How does a small helical protein grip a surface that is oily in one place and charged right beside it? The target, a DUF2507 domain-containing protein from Bacillota, presents a helix with aromatic, aliphatic and basic side chains next to strands and loops rich in acids. A binder must cover nonpolar surface while compensating the polar groups that it strips of water.

The target sequence: MKNLYQTVMSDAAGAPYLPQLIIRDALIPELLGDDKGAIGYWAGKSLARKFPLGNPKDAAIFFQQVGFGTLTLLKQTGEMTRWQLSGEPVKFRKQLKADNDFTLEAGFLAEMMAQQLGISAEAELVETSRKLRDQAVTFDVYTDPSDVIPDYDAPTPLDVIAPDTPETPDTPQQSK

The starting design, a 70-residue minibinder with two helices joined by a loop: SKKEIIEKIEKAIGLLRAAEKVEAKFNRNVAAYGKPASKLTLKQFYKAYNKLIDKAIKLLEEAKEEAKKQ

In silico complex, binder last:
């Protein structure tokens, strides 16, 4: 069994993540037992209602701020949206437990998308490519456009505070 | 061993308690929408709920088989 402290603190990038990992991967399992994953999905939906997000850009910023990782939208169709979560917190959590769950994030994404689209949405963890298996997790969020949520009183989205906005050129800039 | 049997039973009870918590959270989720659960949401609920029940049953079957060796 891998030691949480040694796994995290032996990596130069680990110290900022230790507080959340102790709570998420040591304390919560102690409180909820072996089945934190099944409970976590629905708790993630509740969390998304407390922290509503209005768009994918704000979701990516929020995920970094709370230490879930780097959230990337990979693919979107009319009935399915594929998200990928990566970065140091994902790497550490996968090192701590081979079958570690990300059901909190799955439930969060499902509820977030239901809020943004006004239709039912549910998420599944799906297989990540073998090259990224140790560094990333992938979610498919399924929506049903025929199951509109009438009179859904979605909470007002957060005004996400981003002290440093990443440069994302919409038009190529010529270098001199 | 008797200790091993008791541990499996206690884990099974924990799984059944977790199933109760999943059902409670599902009911709160449905209530927030003010309408019956969609087919998609029902599928997700039963997937989680049945997984917990199946794990509990498996542990209880293992405890039963260990008890037969006594």
């Amino acid at each position: 069994m891998k030691n949480l402290y040694q796994t995290v603190m032996s990596d130069a990038a680990g110290a900022p993540y230790l507080p959340q990992l102790i709570i998420r991967d040591a304390l919560i399992p102690e409180l909820l037992g072996d089945d934190k994953g099944a409970i976590g999905y629905w708790a993630g939906k509740s969390l998304a209602r407390k922290f509503p997000l209005g768009n994918p850009k704000d979701a990516a910023i929020f995920f970094q701020q709370v230490g879930f990782g780097t959230l990337t939208l990979l693919k979107q169709t009319g009935e399915m949206t594929r998200w990928q979560l990566s970065g140091e917190p994902v790497k550490f959590r996968k090192q701590l437990k081979a079958d570690n769950d990300f059901t909190l994030e799955a439930g969060f994404l499902a509820e977030m998308m239901a809020q943004q689209l006004g239709i039912s949405a549910e998420a599944e963890l799906v297989e990540t490519s073998r090259k990224l298996r140790d560094q990333a997790v992938t979610f498919d969020v399924y929506t049903d456009p025929s199951d509109v949520i009438p009179d859904y009183d979605a909470p007002t989205p957060l005004d996400v505070i981003a002290p440093d906005t990443p440069e994302t050129p919409d038009t190529p800039q010529q270098s001199k | 061993s008797k200790k091993e049997i008791i541990e499996k039973i206690e884990k099974a009870i924990g799984l059944l308690r977790a199933a109760e918590k999943v059902e409670a959270k599902f009911n709160r989720n449905v209530a927030a929408y003010g309408k019956p659960a969609s087919k998609l949401t029902l599928k997700q609920f039963y997937k989680a709920y049945n997984k917990l029940i199946d794990k509990a049953i498996k542990l209880l079957e293992e405890a039963k088989e260990e008890a037969k060796k006594q």

Every structure and every shift in binding described here comes from computation, with nothing measured. Each trial modifies the baseline, meaning the best design so far.

## Trial 1: Position 28

What happens when R28E reverses a charge on the binder's first helix?

Result: Predicted affinity is higher, and R28E enters the baseline. The starting design cannot be placed reliably on the target, whereas this variant can. Glu28 only grazes the target's Ser46, which explains little. Plausibly, the change relieves repulsion from the target's nearby Lys45 and Arg49.

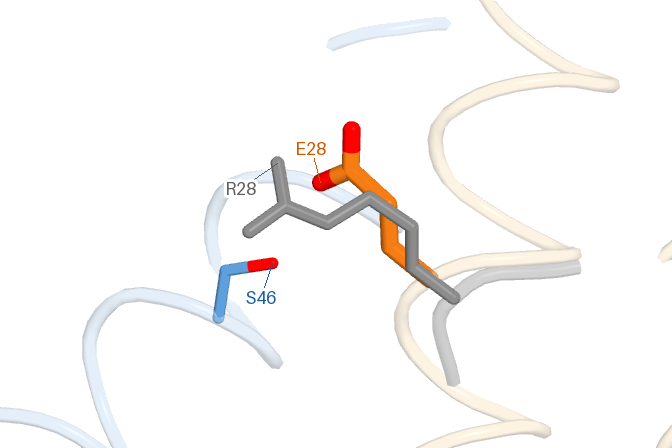
R28E beside the target's Ser46, with the old side chain in gray, the new one in orange and target residues in blue. The close-ups each come from a single predicted structure, whose polar contacts are dashed; only those that persist from model to model count as bonds in the text.

## Trial 2: Position 29

Next door, N29W trades a small amide for a large aromatic ring. How does the complex respond?

Result: The change is predicted to destabilize the complex and is dropped. The binder's Asn29 rests against the target's Trp42, Lys45 and Arg49, hydrogen bonding to Arg49 and the Trp42 backbone. With tryptophan, no dependable binding arrangement emerges. The ring probably cannot reproduce the amide's close polar fit.

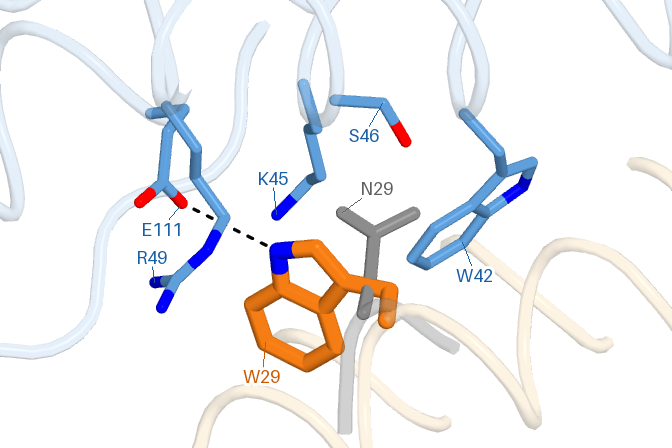
N29W among the target's Trp42, Lys45, Arg49 and Glu111.

## Trial 3: Position 45

F45M keeps a position on the second helix hydrophobic but alters its shape. What follows?

Result: Predicted affinity is much lower, so the binder keeps Phe45. Its ring lies against the target's Trp42, and the methionine variant has no reliable placement. A flexible chain seems a poor substitute for a rigid aromatic face here.

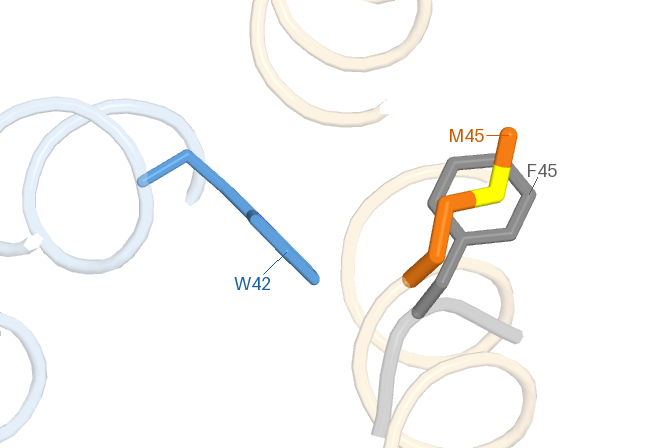
F45M next to the target's Trp42.

## Trial 4: Positions 28 and 40

L40E+E28Q adds an acid to the second helix and removes one from the first. What would you expect?

Result: The pair greatly underperforms in silico, and the baseline stands. Beforehand, the binder's Leu40 sits against the target's Ala121 and Glu122, while Glu28 brushes the target's Ser46. Afterward, the binder's placement is uncertain. An acid facing Glu122 could be repelled, but this trial cannot divide the loss between the changes.

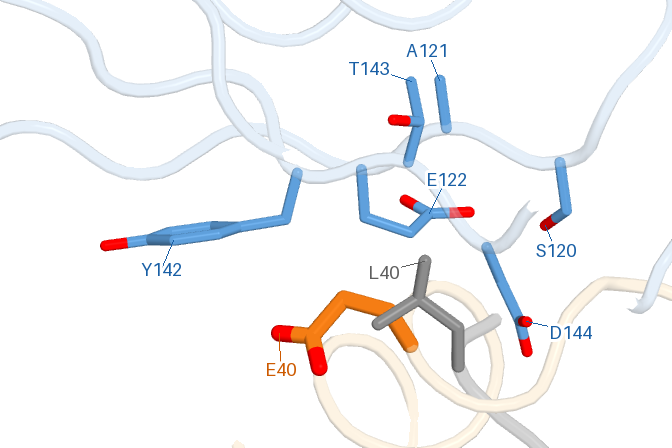
L40E near the target's Ala121, Glu122 and Asp144, with the variant laid onto the earlier design's pose.

## Trial 5: Positions 25, 38 and 44

How does the design fare when K25M+S38K+Q44Y alters the first helix, the loop and the second helix together?

Result: It outperforms the baseline in silico, and all three changes carry forward. Where Lys25 touched only the target's Trp42, Met25 also covers Ile39 and Ala43, a sensible match of nonpolar surfaces. Lys38 stays against the target's Asp147 but lacks serine's hydrogen bond. Tyr44 hydrogen bonds to the target's Glu124, giving up glutamine's contacts with Tyr41, Trp42 and the Ala123 backbone. No single change can claim the gain.

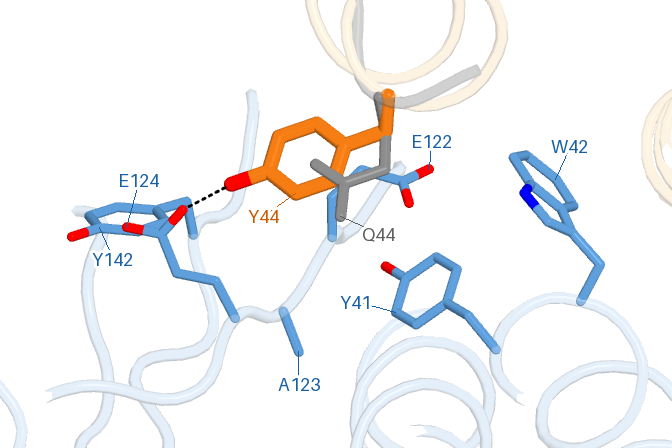
Q44Y with the target's Tyr41, Trp42, Glu122, Ala123 and Glu124.

## Trial 6: Positions 44 and 48

Y44K+A48H places a lysine and a histidine one turn apart on the second helix. Which way does the prediction move?

Result: Predicted affinity is much higher, and both changes join the baseline. Lys44 regains the target's Tyr41, Trp42 and Ala123 backbone, and replaces tyrosine's hydrogen bond to Glu124 with a salt bridge. Lysine's hydrocarbon stem and charged tip seem well suited to this boundary between rings and acids. Ala48 scarcely reached the target, whereas His48 meets its Ala38 and Tyr41 and hydrogen bonds to Trp42. Either change, or both, may be responsible.

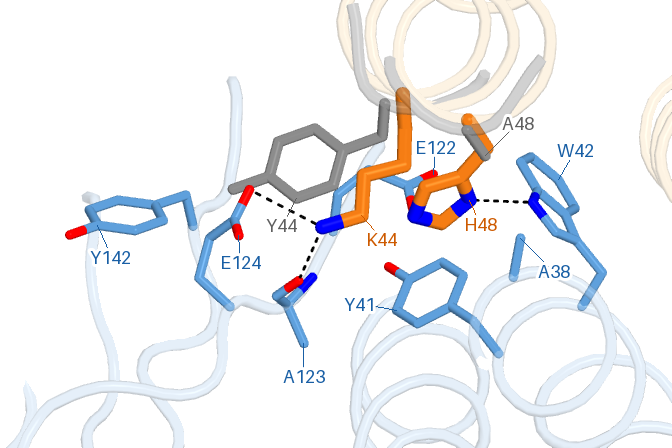
Y44K+A48H with the target's Ala38, Tyr41, Trp42, Ala123 and Glu124.

## Trial 7: Positions 18 and 40

What comes of A18S+L40E, which makes one position on each helix more polar?

Result: Predicted affinity is lower, and neither change is kept. Ala18 nestled against the target's Lys36 and Ile39, but Ser18 only skims Leu32 and Ile39. Leu40 lay against the target's Glu122, Thr143 and Asp144, but Glu40 hardly reaches Glu122. Both variants carrying L40E have lost ground, which suggests that this acidic patch disfavors another acid, though neither isolates the change.

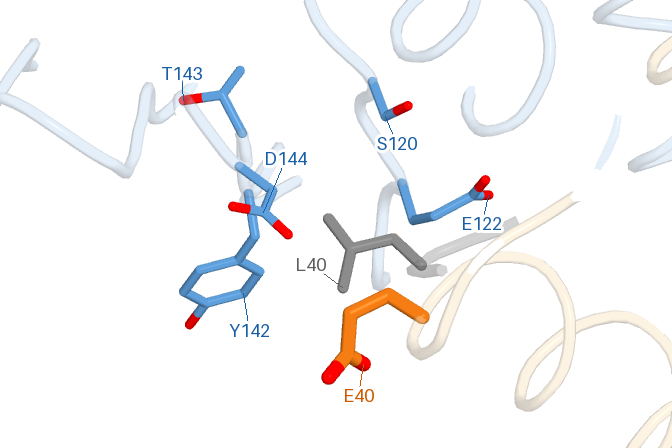
L40E facing the target's Glu122, Thr143 and Asp144.

## Trial 8: Positions 21 and 48

And if each helix becomes more hydrophobic instead, through K21M+H48I?

Result: The pair is predicted to destabilize the complex severely and is set aside. In the baseline, Lys21 leans on the target's Ile39, and His48 supplies both packing and a hydrogen bond. The variant yields no trustworthy pose, so there are no new contacts to explain the loss.

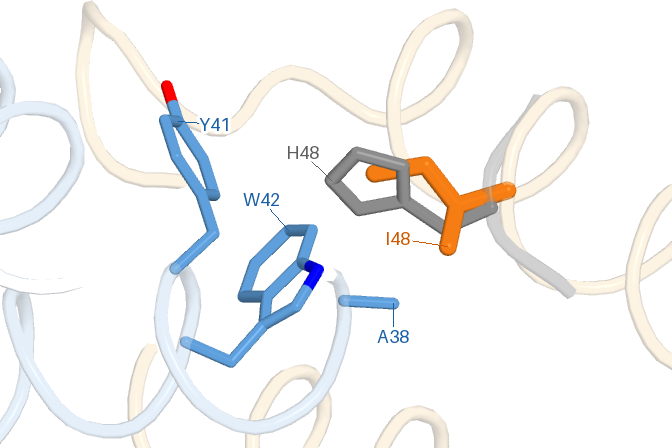
H48I near the target's Ala38, Tyr41 and Trp42, with the variant laid onto the earlier design's pose.

## Trial 9: Positions 29 and 48

N29D+H48I pairs the same isoleucine with an acid on the first helix. What does that combination do?

Result: It underperforms in silico by a wide margin, leaving the baseline unchanged. Asp29 keeps asparagine's contact with the target's Trp42 and gains salt bridges to Lys45 and Arg49, but also approaches the like-charged Glu111. Ile48 touches the target's Ala38, Tyr41 and Trp42 without histidine's hydrogen bond. Repulsion, the missing bond or both may outweigh the new salt bridges.

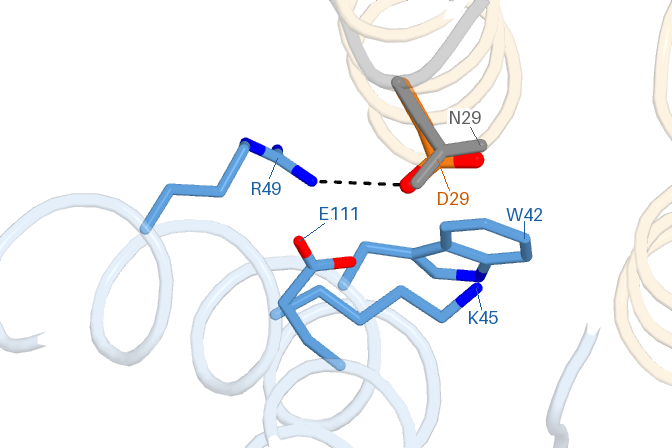
N29D among the target's Trp42, Lys45, Arg49 and Glu111.

## Trial 10: Position 41

Early in the second helix, T41E exchanges a short hydroxyl-bearing side chain for a longer acid. Does that help or hurt?

Result: Predicted affinity is lower, so Thr41 stays. The threonine contacts the target's Trp42 and hydrogen bonds to its Glu122. Glutamate loses those interactions and brings negative charge close to Glu122, probably turning an attraction into a repulsion.

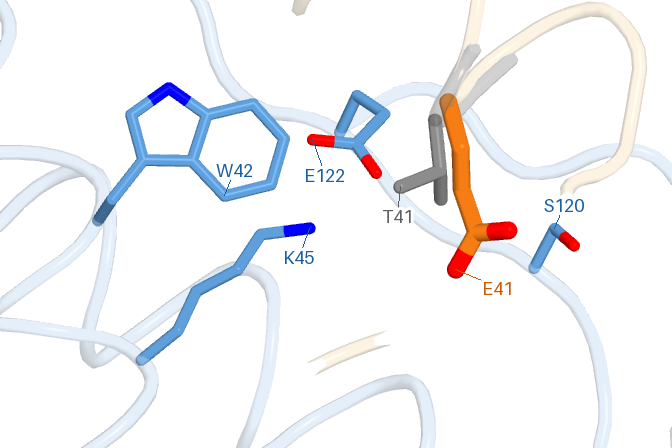
T41E near the target's Trp42 and Glu122.

## Trial 11: Positions 22, 29 and 48

V22Q+N29Q+H48V puts two glutamines on the first helix and a valine on the second. What is the net effect?

Result: The trio is predicted to destabilize the complex and is not adopted. Gln22 retains the target's Trp42 but loses valine's contacts with Ala38 and Ile39. Gln29 leaves Trp42 to hydrogen bond with the target's Lys45. Of histidine's partners, Val48 keeps only Ala38. Thinner coverage of the target's helix is a likely cause, though the changes cannot be separated.

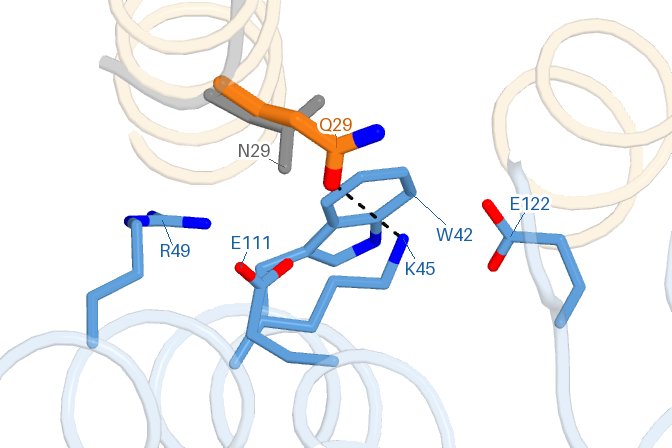
N29Q with the target's Trp42, Lys45, Arg49 and Glu111.

## Trial 12: Position 18

What does a large increase in size, A18W, do on the first helix?

Result: The variant underperforms in silico, and Ala18 remains. Tryptophan keeps contact with the target's Ile39 and trades Lys36 for Leu32, while the binder's Val22 loses touch with the target's Trp42. The added bulk may disturb the neighboring fit.

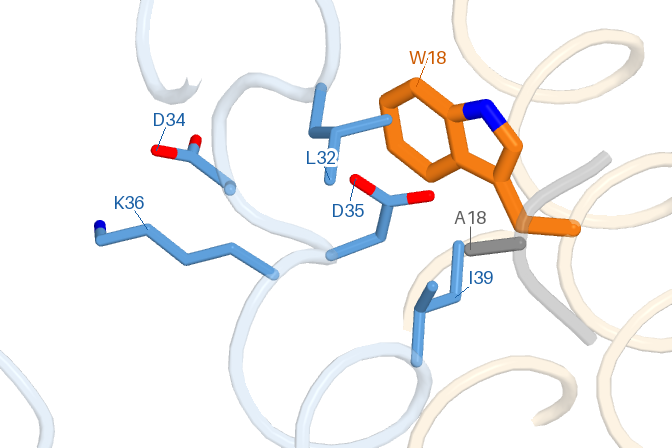
A18W beside the target's Leu32, Lys36 and Ile39.

## Trial 13: Position 48

H48T gives the second helix a smaller side chain that can still hydrogen bond. How does it compare?

Result: Predicted affinity is lower, and His48 is retained. Thr48 still touches the target's Ala38 and hydrogen bonds to Trp42, but no longer reaches Tyr41. Isoleucine, in Trial 9, offered the packing without the bond. Histidine's apparent advantage is that it supplies both.

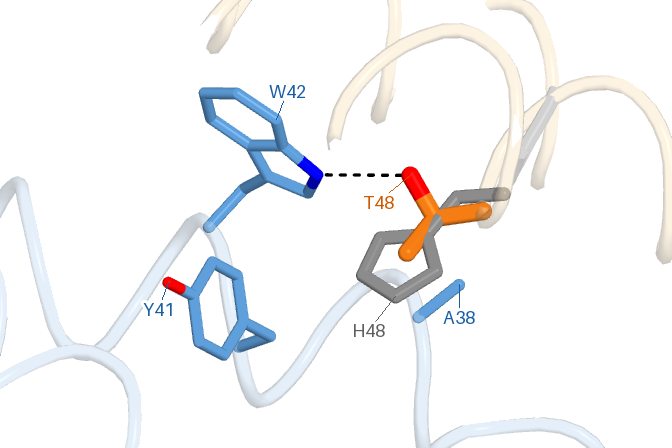
H48T with the target's Ala38, Tyr41 and Trp42.

## Trial 14: Position 25

M25I replaces a long, flexible hydrophobic side chain on the first helix with a branched one. What is your guess?

Result: The change is predicted to destabilize the complex, so the baseline keeps Met25. Methionine spans the target's Ile39, Trp42 and Ala43, while isoleucine meets only Trp42. Reach appears to matter here along with hydrophobicity.

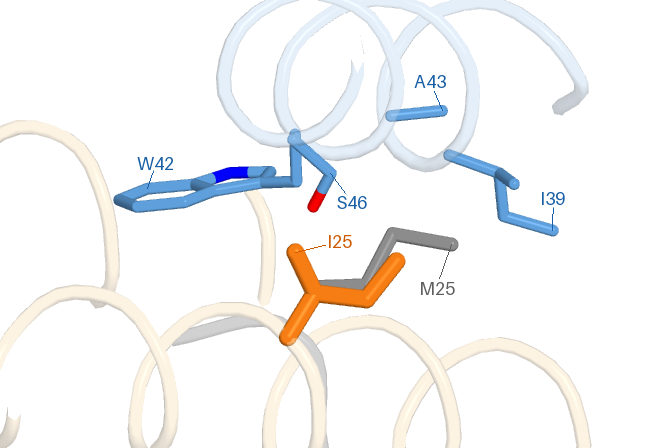
M25I against the target's Ile39, Trp42 and Ala43.

## Trial 15: Positions 29, 41 and 58

N29Y+T41Q+K58E adds a ring to the first helix, and an amide and a charge reversal to the second. Where does the balance fall?

Result: The combination underperforms in silico and is discarded. Tyr29 keeps the target's Trp42 and adds packing and hydrogen bonds with Lys45 and Arg49. Gln41, however, gives up the target's Trp42 and Glu122 for Ser120. Binder position 58 has no persistent contact in either form. Losing threonine's interactions may cost more than tyrosine adds, but the trial does not isolate that.

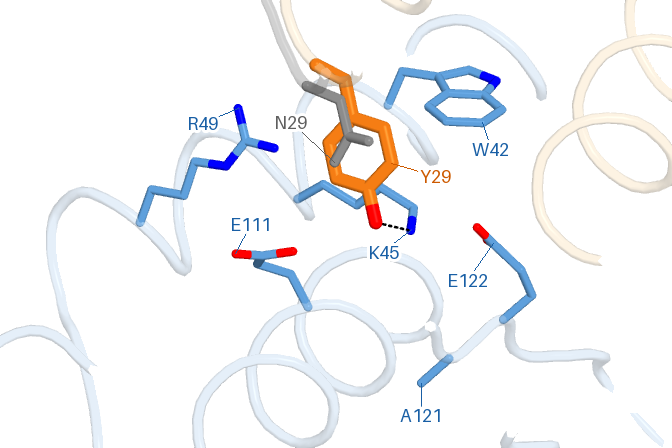
N29Y among the target's Trp42, Lys45, Arg49 and Glu111.

## Trial 16: Position 33

Near the end of the first helix, Y33Q swaps an aromatic ring for an amide. How does this variant rank?

Result: Predicted affinity is higher, and Y33Q enters the baseline. Like tyrosine, Gln33 hydrogen bonds to the target's Glu111 and touches Ile149, though the ring's packing against Glu111 and Tyr152 is gone. Meanwhile, the binder's Asn29 gains hydrogen bonds to the target's Lys45 and Glu111. The slimmer side chain may give this polar network room to form.

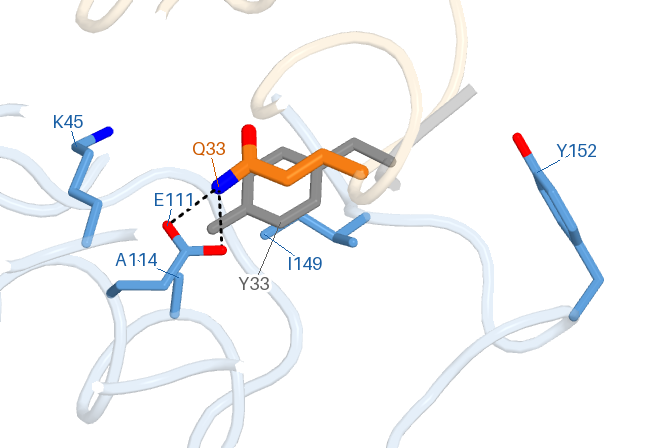
Y33Q with the target's Lys45, Glu111, Ile149 and Tyr152.

## What this target wants

The best design overall carries K25M+R28E+Y33Q+S38K+Q44K+A48H relative to the start. Its predicted affinity is much higher, and its interface is modelled with confidence.

Its sequence: SKKEIIEKIEKAIGLLRAAEKVEAMFNENVAAQGKPAKKLTLKKFYKHYNKLIDKAIKLLEEAKEEAKKQ

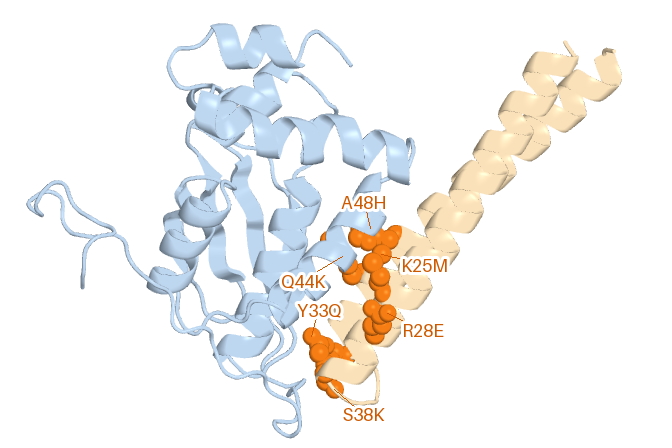
The whole final complex, with the target in pale blue, the binder in pale orange and side chains that differ from the start as orange spheres.

The predictions favor a binder that surrounds the target's Trp42 and covers the adjacent Ala38, Ile39 and Ala43. On the binder, that means a small Ala18, a nonpolar Val22, a long Met25 and an aromatic Phe45, with Phe26 also in contact. His48 adds both packing and a hydrogen bond.

Around this center, they favor side chains matched to the local polarity. The binder's Leu40, Thr41 and Lys44 meet the acidic region around the target's Glu122 and Glu124 with nonpolar surface, a hydroxyl and a positive charge. The neutral amides Asn29 and Gln33 suit the mixed charges of the target's Lys45 and Glu111, and glutamate is preferred to arginine at binder position 28.

The predictions argue against an acid at binder position 41, tryptophan at 18 or 29, and shorter side chains at 25 or 48. Acids at 29 and 40 also look unfavorable, though they appear only alongside other changes. Extra contacts alone are a poor guide: the favored designs keep the packing around the target's Trp42 intact while giving nearby charges compatible partners.